Minibinder design against a SpoU-type tRNA/rRNA methyltransferase

The starting design is a 93-residue helical minibinder that rests its second and third helices, and the loop between them, against its target. That target is a tRNA/rRNA methyltransferase SpoU type domain-containing protein from Bacteria candidate phyla, and the sequence used may be one domain of it. All structures and binding outcomes here are computational estimates, and none has been measured.

Target sequence: MEIHIVLDNIRSAFNVGSIFRSADGAGSVKKIYLCGITTQIDNPKLDKTALGATEMIPSEYYDTTMEAIEELKEKGIPMYSVELTPDAQNFQDIKYPEKIALIFGHEKRGVDEEILKKVDKTVYIPMRGKKESLNVANCASIMLYEITRE

Starting binder sequence: SEEEVRAMKQEMREKHQQGREEAEEFLRESDDPADRAEVLSTFYDMEFVFLFFMELPDSANAAAAAILFDLFLALFQHLRDLMRELREAMARQ

Modelled complex:
């Protein structure tokens, strides 16, 4: 299993650090793509939640998410956004490919529409409880579980 | 193993209950709407992961389940740290 994680303009350093920690725990994440306003790994706020995972998981900063998308497309890696859209499929109804890029978006705005037009598939995680939307770090961890559970 | 998944579920039940009780106590102590909202939002993030995990069969892949378990533990600790920091700020007013 080869997993790439694309962070499309994630605001919270706490969420980014949590995603690094989940990626380290999954053991199948090859690279994290830090795009746009997403913090870079030299931000000390990451230390609180990443707990050393930024040293274990390769990452690279991209000025725009589109640059990361173009690199993944050139490598032939299927790209799935995690977003609630009218055409999204339930994340548990999918058979995931051996190589995949997962795209997670801004805490309030979600994945940018230009990016959604470029991905191969959009999946969603059904909501439970009282919140209207799922925290992006929770989304990443649940997706990593689903893809690696075999 | 199923024993590992069951053990994770039991620890999550205990910590979910503890987190709920501590959050309820904080809400009795604070009238600040922003602080109350932040504590509740953090608790509900933790509870969502808890509920998702509890729906997994005991036969679930333990290594994959550990990803969620680690997230739950981080959220639990974050909730407690948040309440401590907010109480300290209240004491300084």
């Amino acid at each position: 299993m080869e997993i790439h994680i694309v962070l499309d303009n994630i605001r919270s350093a706490f969420n980014v650090g949590s995603i690094f920690r989940s990626a380290d725990g999954a053991g199948s994440v090859k690279k994290i793509y830090l795009c746009g306003i997403t913090t870079q790994i030299d931000n000390p706020k990451l230390d609180k939640t990443a707990l050393g995972a930024t040293e274990m998981i390769p990452s690279e900063y991209y000025d725009t998410t589109m640059e990361a998308i173009e690199e993944l497309k050139e490598k032939g890696i299927p790209m799935y956004s995690v977003e609630l859209t009218p055409d999204a499929q339930n994340f548990q109804d999918i058979k995931y490919p051996e190589k995949i890029a997962l795209i997670f978006g801004h805490e309030k705005r979600g994945v940018d529409e230009e990016i959604l037009k470029k991905v191969d598939k959009t999946v969603y995680i059904p909501m439970r409880g009282k919140k209207e939307s799922l925290n992006v770090a929770n989304c990443a961890s649940i997706m990593l579980y689903e893809i690696t559970r075999e | 193993s199923e024993e590992e998944v069951r053990a994770m579920k039991q620890e999550m039940r205990e910590k979910h209950q503890q987190g709920r009780e501590e959050a309820e106590e904080f809400l009795r102590e604070s009238d600040d709407p922003a602080d109350r909202a932040e504590v509740l939002s953090t608790f509900y993030d933790m509870e969502f992961v808890f509920l998702f995990f509890m729906e997994l069969p005991d036969s679930a892949n333990a290594a994959a389940a550990a990803i969620l378990f680690d997230l739950f533990l981080a959220l639990f600790q974050h909730l407690r740290d948040l309440m401590r920091e907010l109480r300290e700020a209240m004491a300084r007013q």

The interface centres on the target helix carrying Asn138, Ser141, Ile142 and Tyr145, which the binder covers with Phe48, Phe52, Leu56, Ala64, Ile67, Leu68 and Leu71. Alongside, binder Asp45 and Glu55 form salt bridges with Lys131 and Arg128, respectively, in a target loop. Each candidate is made from the running best, initially the starting design, and compared with it.

The first candidate carries p.Ile67Glu in helix 3, where the isoleucine lies against target Ala26, Ser141 and Leu144. Its predicted target affinity is far lower than that of the running best. No reliable bound arrangement emerges, probably because a charged carboxylate would have to shed water to enter a largely nonpolar site.

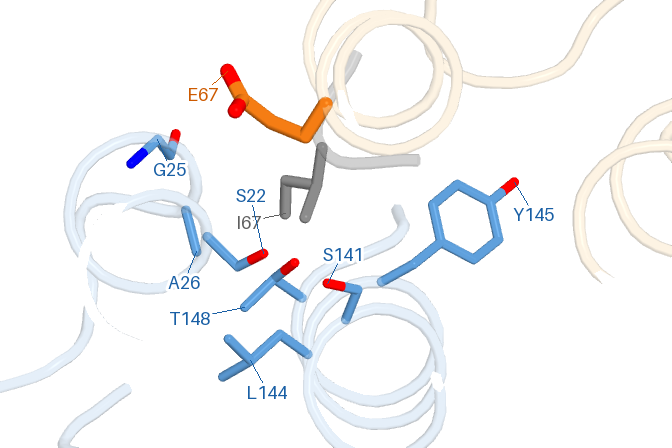
Binder p.Ile67Glu is shown near target Ala26, Ser141 and Leu144, with the old side chain gray, the new one orange and target residues blue. Throughout, dashed lines are the polar contacts of just the one model drawn; only those that persist from model to model count as bonds in the text.

The mutation p.Leu68Asp replaces the neighbouring leucine, which contacts target Ser141, Ile142 and Tyr145. With this change, the complex is expected to form far less readily. The binder again cannot be placed with confidence. Aspartate is short and charged, and is presumably a poor cover for the hydrophobic surfaces of Ile142 and Tyr145.

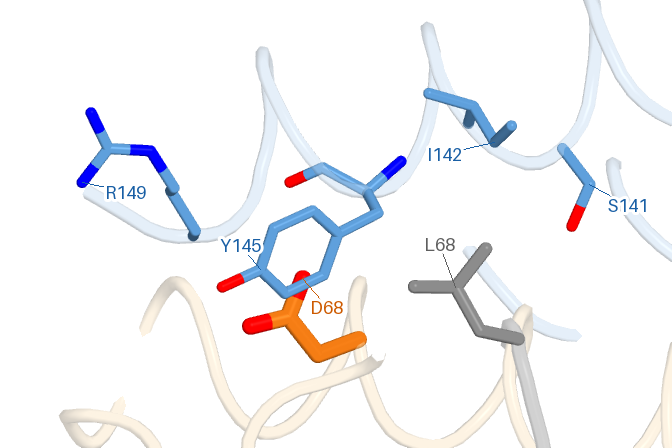
Binder p.Leu68Asp is laid onto the earlier design's pose beside target Ser141, Ile142, Tyr145 and Arg149.

Further along helix 3, p.His78Ile changes a histidine that rests on target Phe14. Predicted affinity goes down. Isoleucine still touches Phe14, so contact alone does not explain the loss, but a flat ring may suit this aromatic partner better than a branched aliphatic chain does.

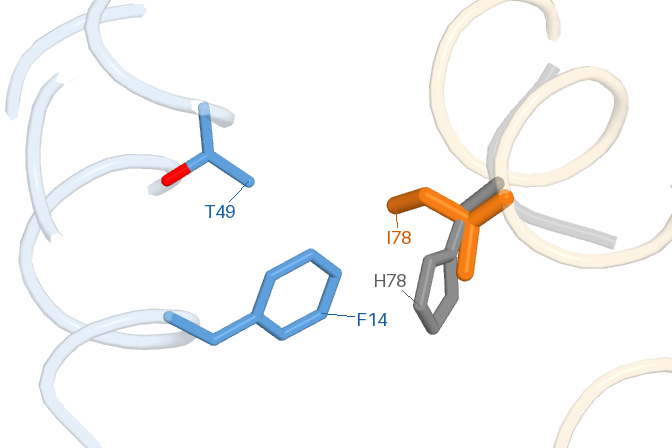
Binder p.His78Ile is shown with target Phe14 and Thr49.

In the binder's connecting loop, p.Leu56Ala shortens a leucine that leans on target Tyr145. This variant has lower computed affinity than the running best. Alanine scarcely reaches the tyrosine. The hydrogen bonds from binder Ser41 to target Lys131 and from the binder's Asp45 backbone to target Asn138 also disappear, as does binder Leu68's contact with target Ser141. The leucine may therefore help seat both helices.

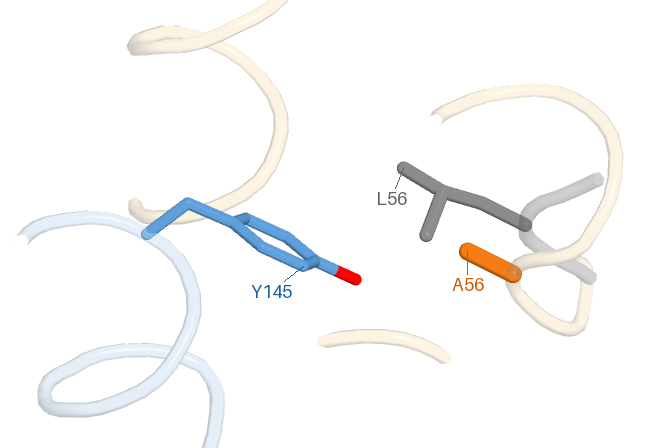
Binder p.Leu56Ala is shown beside target Tyr145.

In helix 2, p.Asp45Gln alters the aspartate that pairs with target Lys131, touches Asn135 and hydrogen-bonds through its own backbone to Asn138. If the binder takes this mutation, the complex is predicted to form less readily. Glutamine keeps both asparagine contacts and adds hydrogen bonds to target Asn138 and the backbone of Ser133 and Asn135. However, target Lys131 loses both the salt bridge and its bond to binder Ser41. The charge pair appears to be worth more than the added neutral bonds.

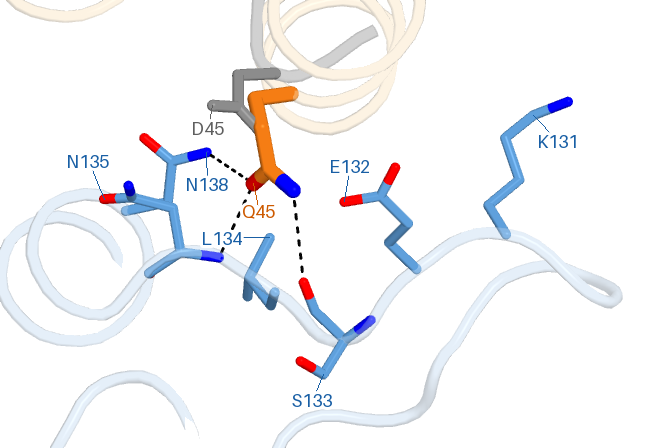
Binder p.Asp45Gln is shown among target Lys131, Ser133, Asn135 and Asn138.

The candidate p.Ala65Val enlarges a helix 3 alanine that only grazes target Tyr145. Modelled affinity is sharply down. Valine makes fuller contact with the tyrosine, while binder Asn61 loses its packing against target Arg149. The extra bulk may shift this end of the binder, and valine's branching close to the backbone is also less favourable in a helix.

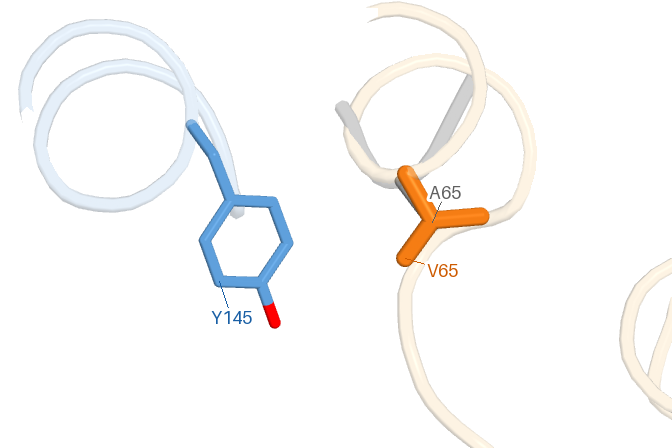
Binder p.Ala65Val is shown next to target Tyr145.

With p.His78Tyr, the binder histidine on target Phe14 becomes a larger aromatic residue. Predicted affinity is similar to that of the running best, which remains the starting design. Tyrosine keeps the contact, and binder Leu75 now also meets Phe14. Taken with the isoleucine result, this suggests that a ring is useful here and that either ring will serve.

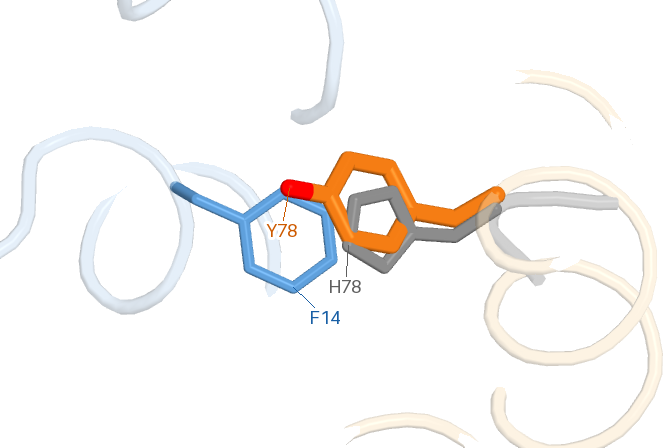
Binder p.His78Tyr is shown with target Phe14.

The mutation p.Ala74Gly removes a helix 3 methyl group that lightly brushes target Arg21. The complex is expected to form more readily, and this candidate becomes the running best. Glycine has no consistent contact with the target, so the contacts do not explain the gain. Removing the methyl might give the helix room to settle.

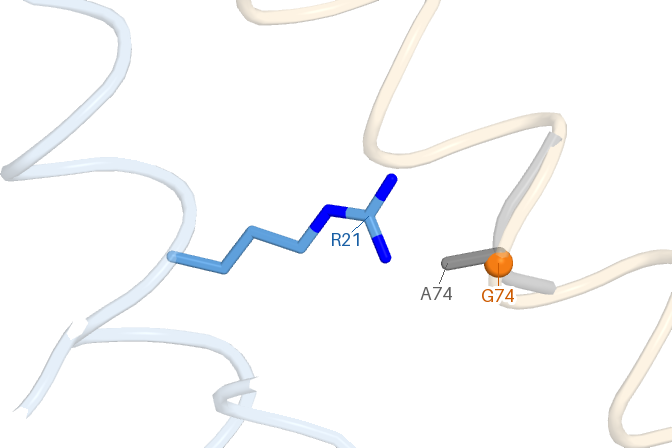
Binder p.Ala74Gly is shown near target Arg21.

Earlier in the same helix, p.Ala64Gly removes a methyl that sits against target Tyr145 and Arg149. Predicted affinity drops steeply. Glycine retains only a faint contact with Tyr145, binder Asn61 loses a hydrogen bond to the target's Arg149 backbone, and binder Ile67 comes away from target Leu144. This alanine probably fills a small space and steadies the helix, neither of which flexible glycine does well.

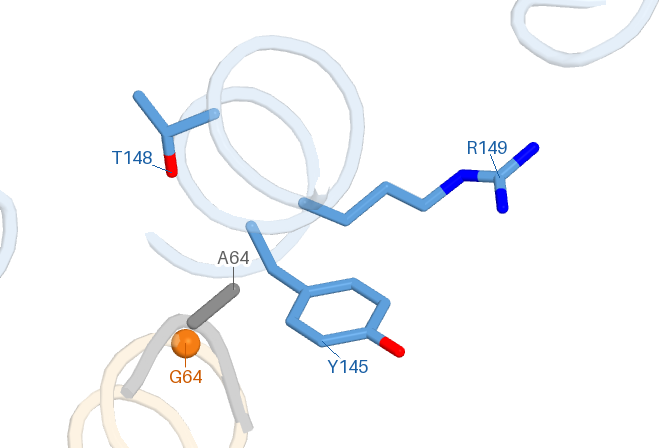
Binder p.Ala64Gly is shown with target Tyr145, Thr148 and Arg149.

In the binder's loop, p.Ala60Val replaces an alanine in marginal contact with target Tyr145. The variant's computed affinity is lower than the running best's. Valine engages the tyrosine no further, binder Asn61 loses both its packing and its hydrogen bond with target Arg149, and binder Val49 loses contact with target Asn138. A larger residue may distort the loop.

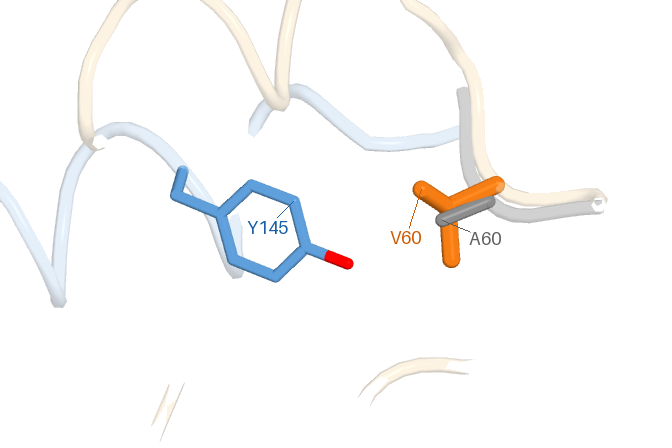
Binder p.Ala60Val is shown beside target Tyr145.

The candidate p.Ala60Phe puts an aromatic ring on that same loop position at the fringe of target Tyr145. With it, the complex is predicted to form far less readily. There is no trustworthy pose from which to read contacts. The penalty grows from valine to phenylalanine, which suggests that space here is limited.

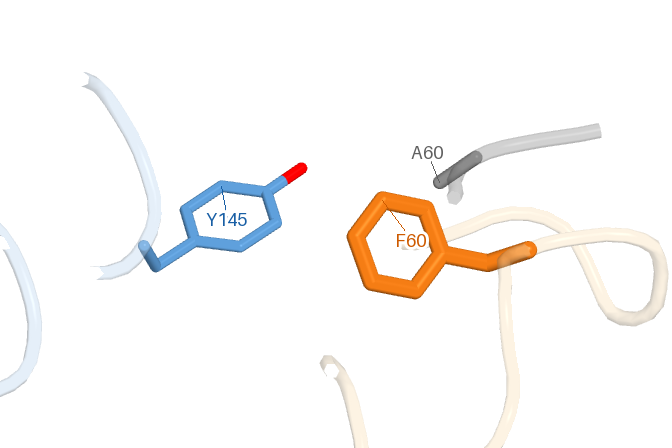
Binder p.Ala60Phe is shown with target Tyr145.

In helix 2, p.Val49Leu lengthens a valine that contacts target Asn138. Predicted affinity is strongly up, and the mutation joins Gly74 in the running best. Leucine packs against target Ile142 instead. Its longer reach likely gives it a hydrophobic partner in place of a polar one, and leucine also favours a helix more than valine does.

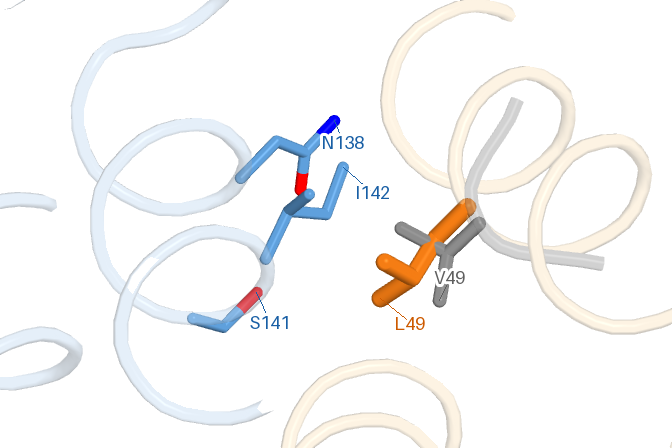
Binder p.Val49Leu is shown with target Asn138, Ser141 and Ile142.

Also in helix 2, p.Glu47Val replaces a glutamate that just reaches target Lys130. Modelled affinity is similar to the running best's, and the mutation is not kept. Valine makes no lasting target contact, binder Ser41 loses its bond to target Lys131, and binder Tyr44 leaves target Lys130 and Lys131. Those contacts may contribute little, or something unseen may offset their loss.

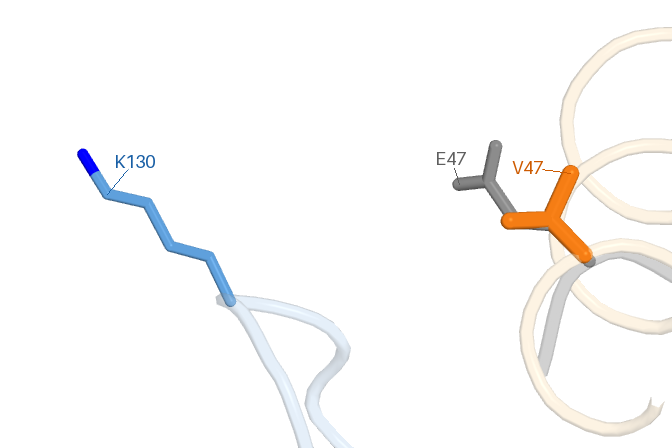
Binder p.Glu47Val is shown near target Lys130.

The mutation p.Leu49Tyr exchanges the binder leucine now resting on target Ile142. If the binder undergoes this change, the complex is expected to form far less readily. No dependable pose is found. Valine seems too short for this site, whereas tyrosine is probably too large and rigid, and brings a hydroxyl that is costly to bury.

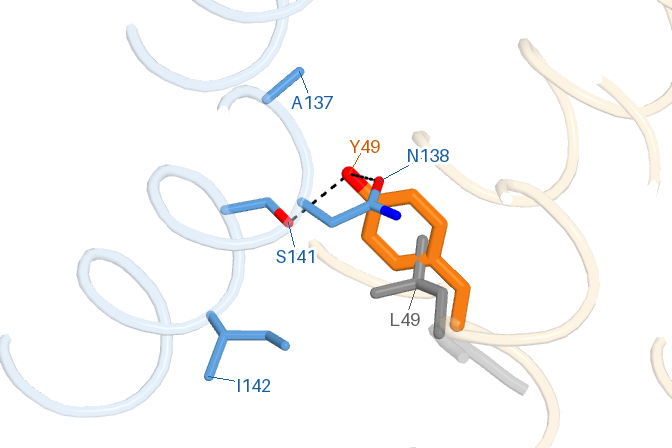
Binder p.Leu49Tyr is shown among target Ala137, Asn138, Ser141 and Ile142.

In helix 3, p.Leu75Trp replaces a leucine that lies against target Phe14 in the running best. Computed affinity goes up, and the mutation is carried forward. Tryptophan keeps that contact, extends over target Asn135 and Asn138, and hydrogen-bonds to Asn138. Its broad ring and NH donor plausibly suit this partly aromatic, partly polar patch well enough to outweigh a lost hydrogen bond between binder Asp45 and target Asn135.

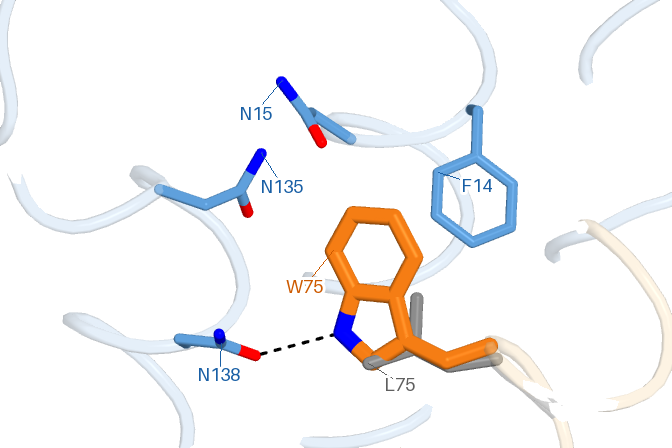
Binder p.Leu75Trp is shown with target Phe14, Asn15, Asn135 and Asn138.

The candidate p.Glu55Gln neutralises a helix 2 glutamate that lies along target Arg128 and forms a salt bridge with it. Predicted affinity is similar to the running best's, so glutamate stays. Glutamine hydrogen-bonds to the same arginine, which suggests that a neutral polar partner is enough here.

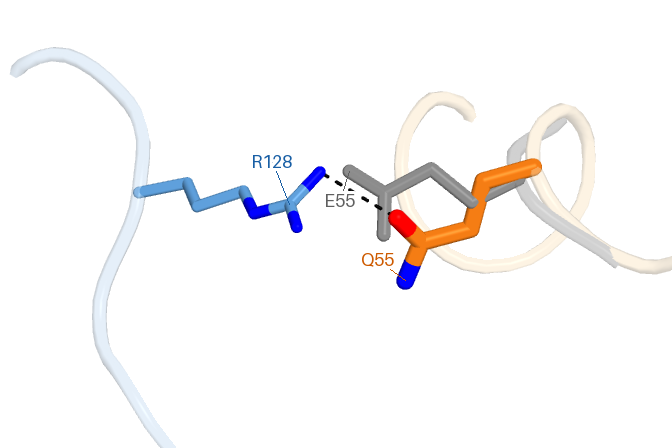
Binder p.Glu55Gln is shown beside target Arg128.

The best design overall combines p.Val49Leu, p.Ala74Gly and p.Leu75Trp. It is predicted to bind far better than the starting design, and its interface is modelled with confidence.

Final binder sequence: SEEEVRAMKQEMREKHQQGREEAEEFLRESDDPADRAEVLSTFYDMEFLFLFFMELPDSANAAAAAILFDLFLGWFQHLRDLMRELREAMARQ

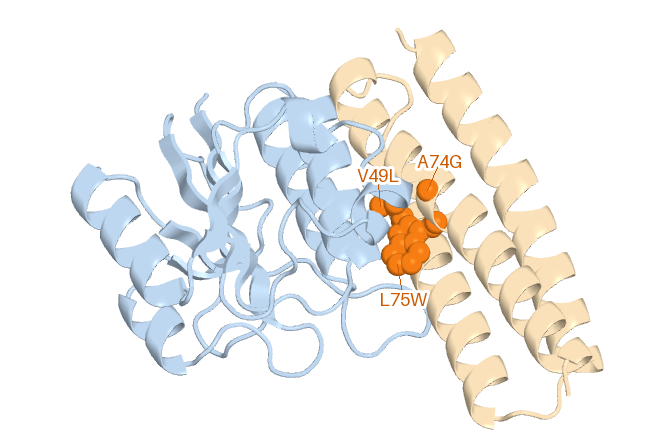
The whole final complex is shown with the target pale blue, the binder pale orange and the side chains that differ from the start as orange spheres.

For this target, the predictions favour a hydrophobic face over the helix bearing Ser141, Ile142, Leu144 and Tyr145, with side chains matched closely to the space. On the binder, that means aliphatic residues at Ile67 and Leu68, leucine's reach at positions 49 and 56, and alanine at 60, 64 and 65. Binder Phe48 and Phe52 also make broad contacts, although no candidate tests them. Near target Phe14, the predictions favour tryptophan at binder position 75, a ring such as histidine or tyrosine at 78, and glycine over alanine at 74. Along the target's basic loop, they favour keeping the charge of binder Asp45 opposite target Lys131, while binder position 55 accepts glutamate or glutamine.

The predictions disfavour acidic residues at binder positions 67 and 68, added bulk at 60 and 65, tyrosine at 49, and trimming Leu56 or Ala64. Added contacts alone are a poor guide, since binder Gln45 and Val65 each gain some while others are lost, and both lower the predicted affinity.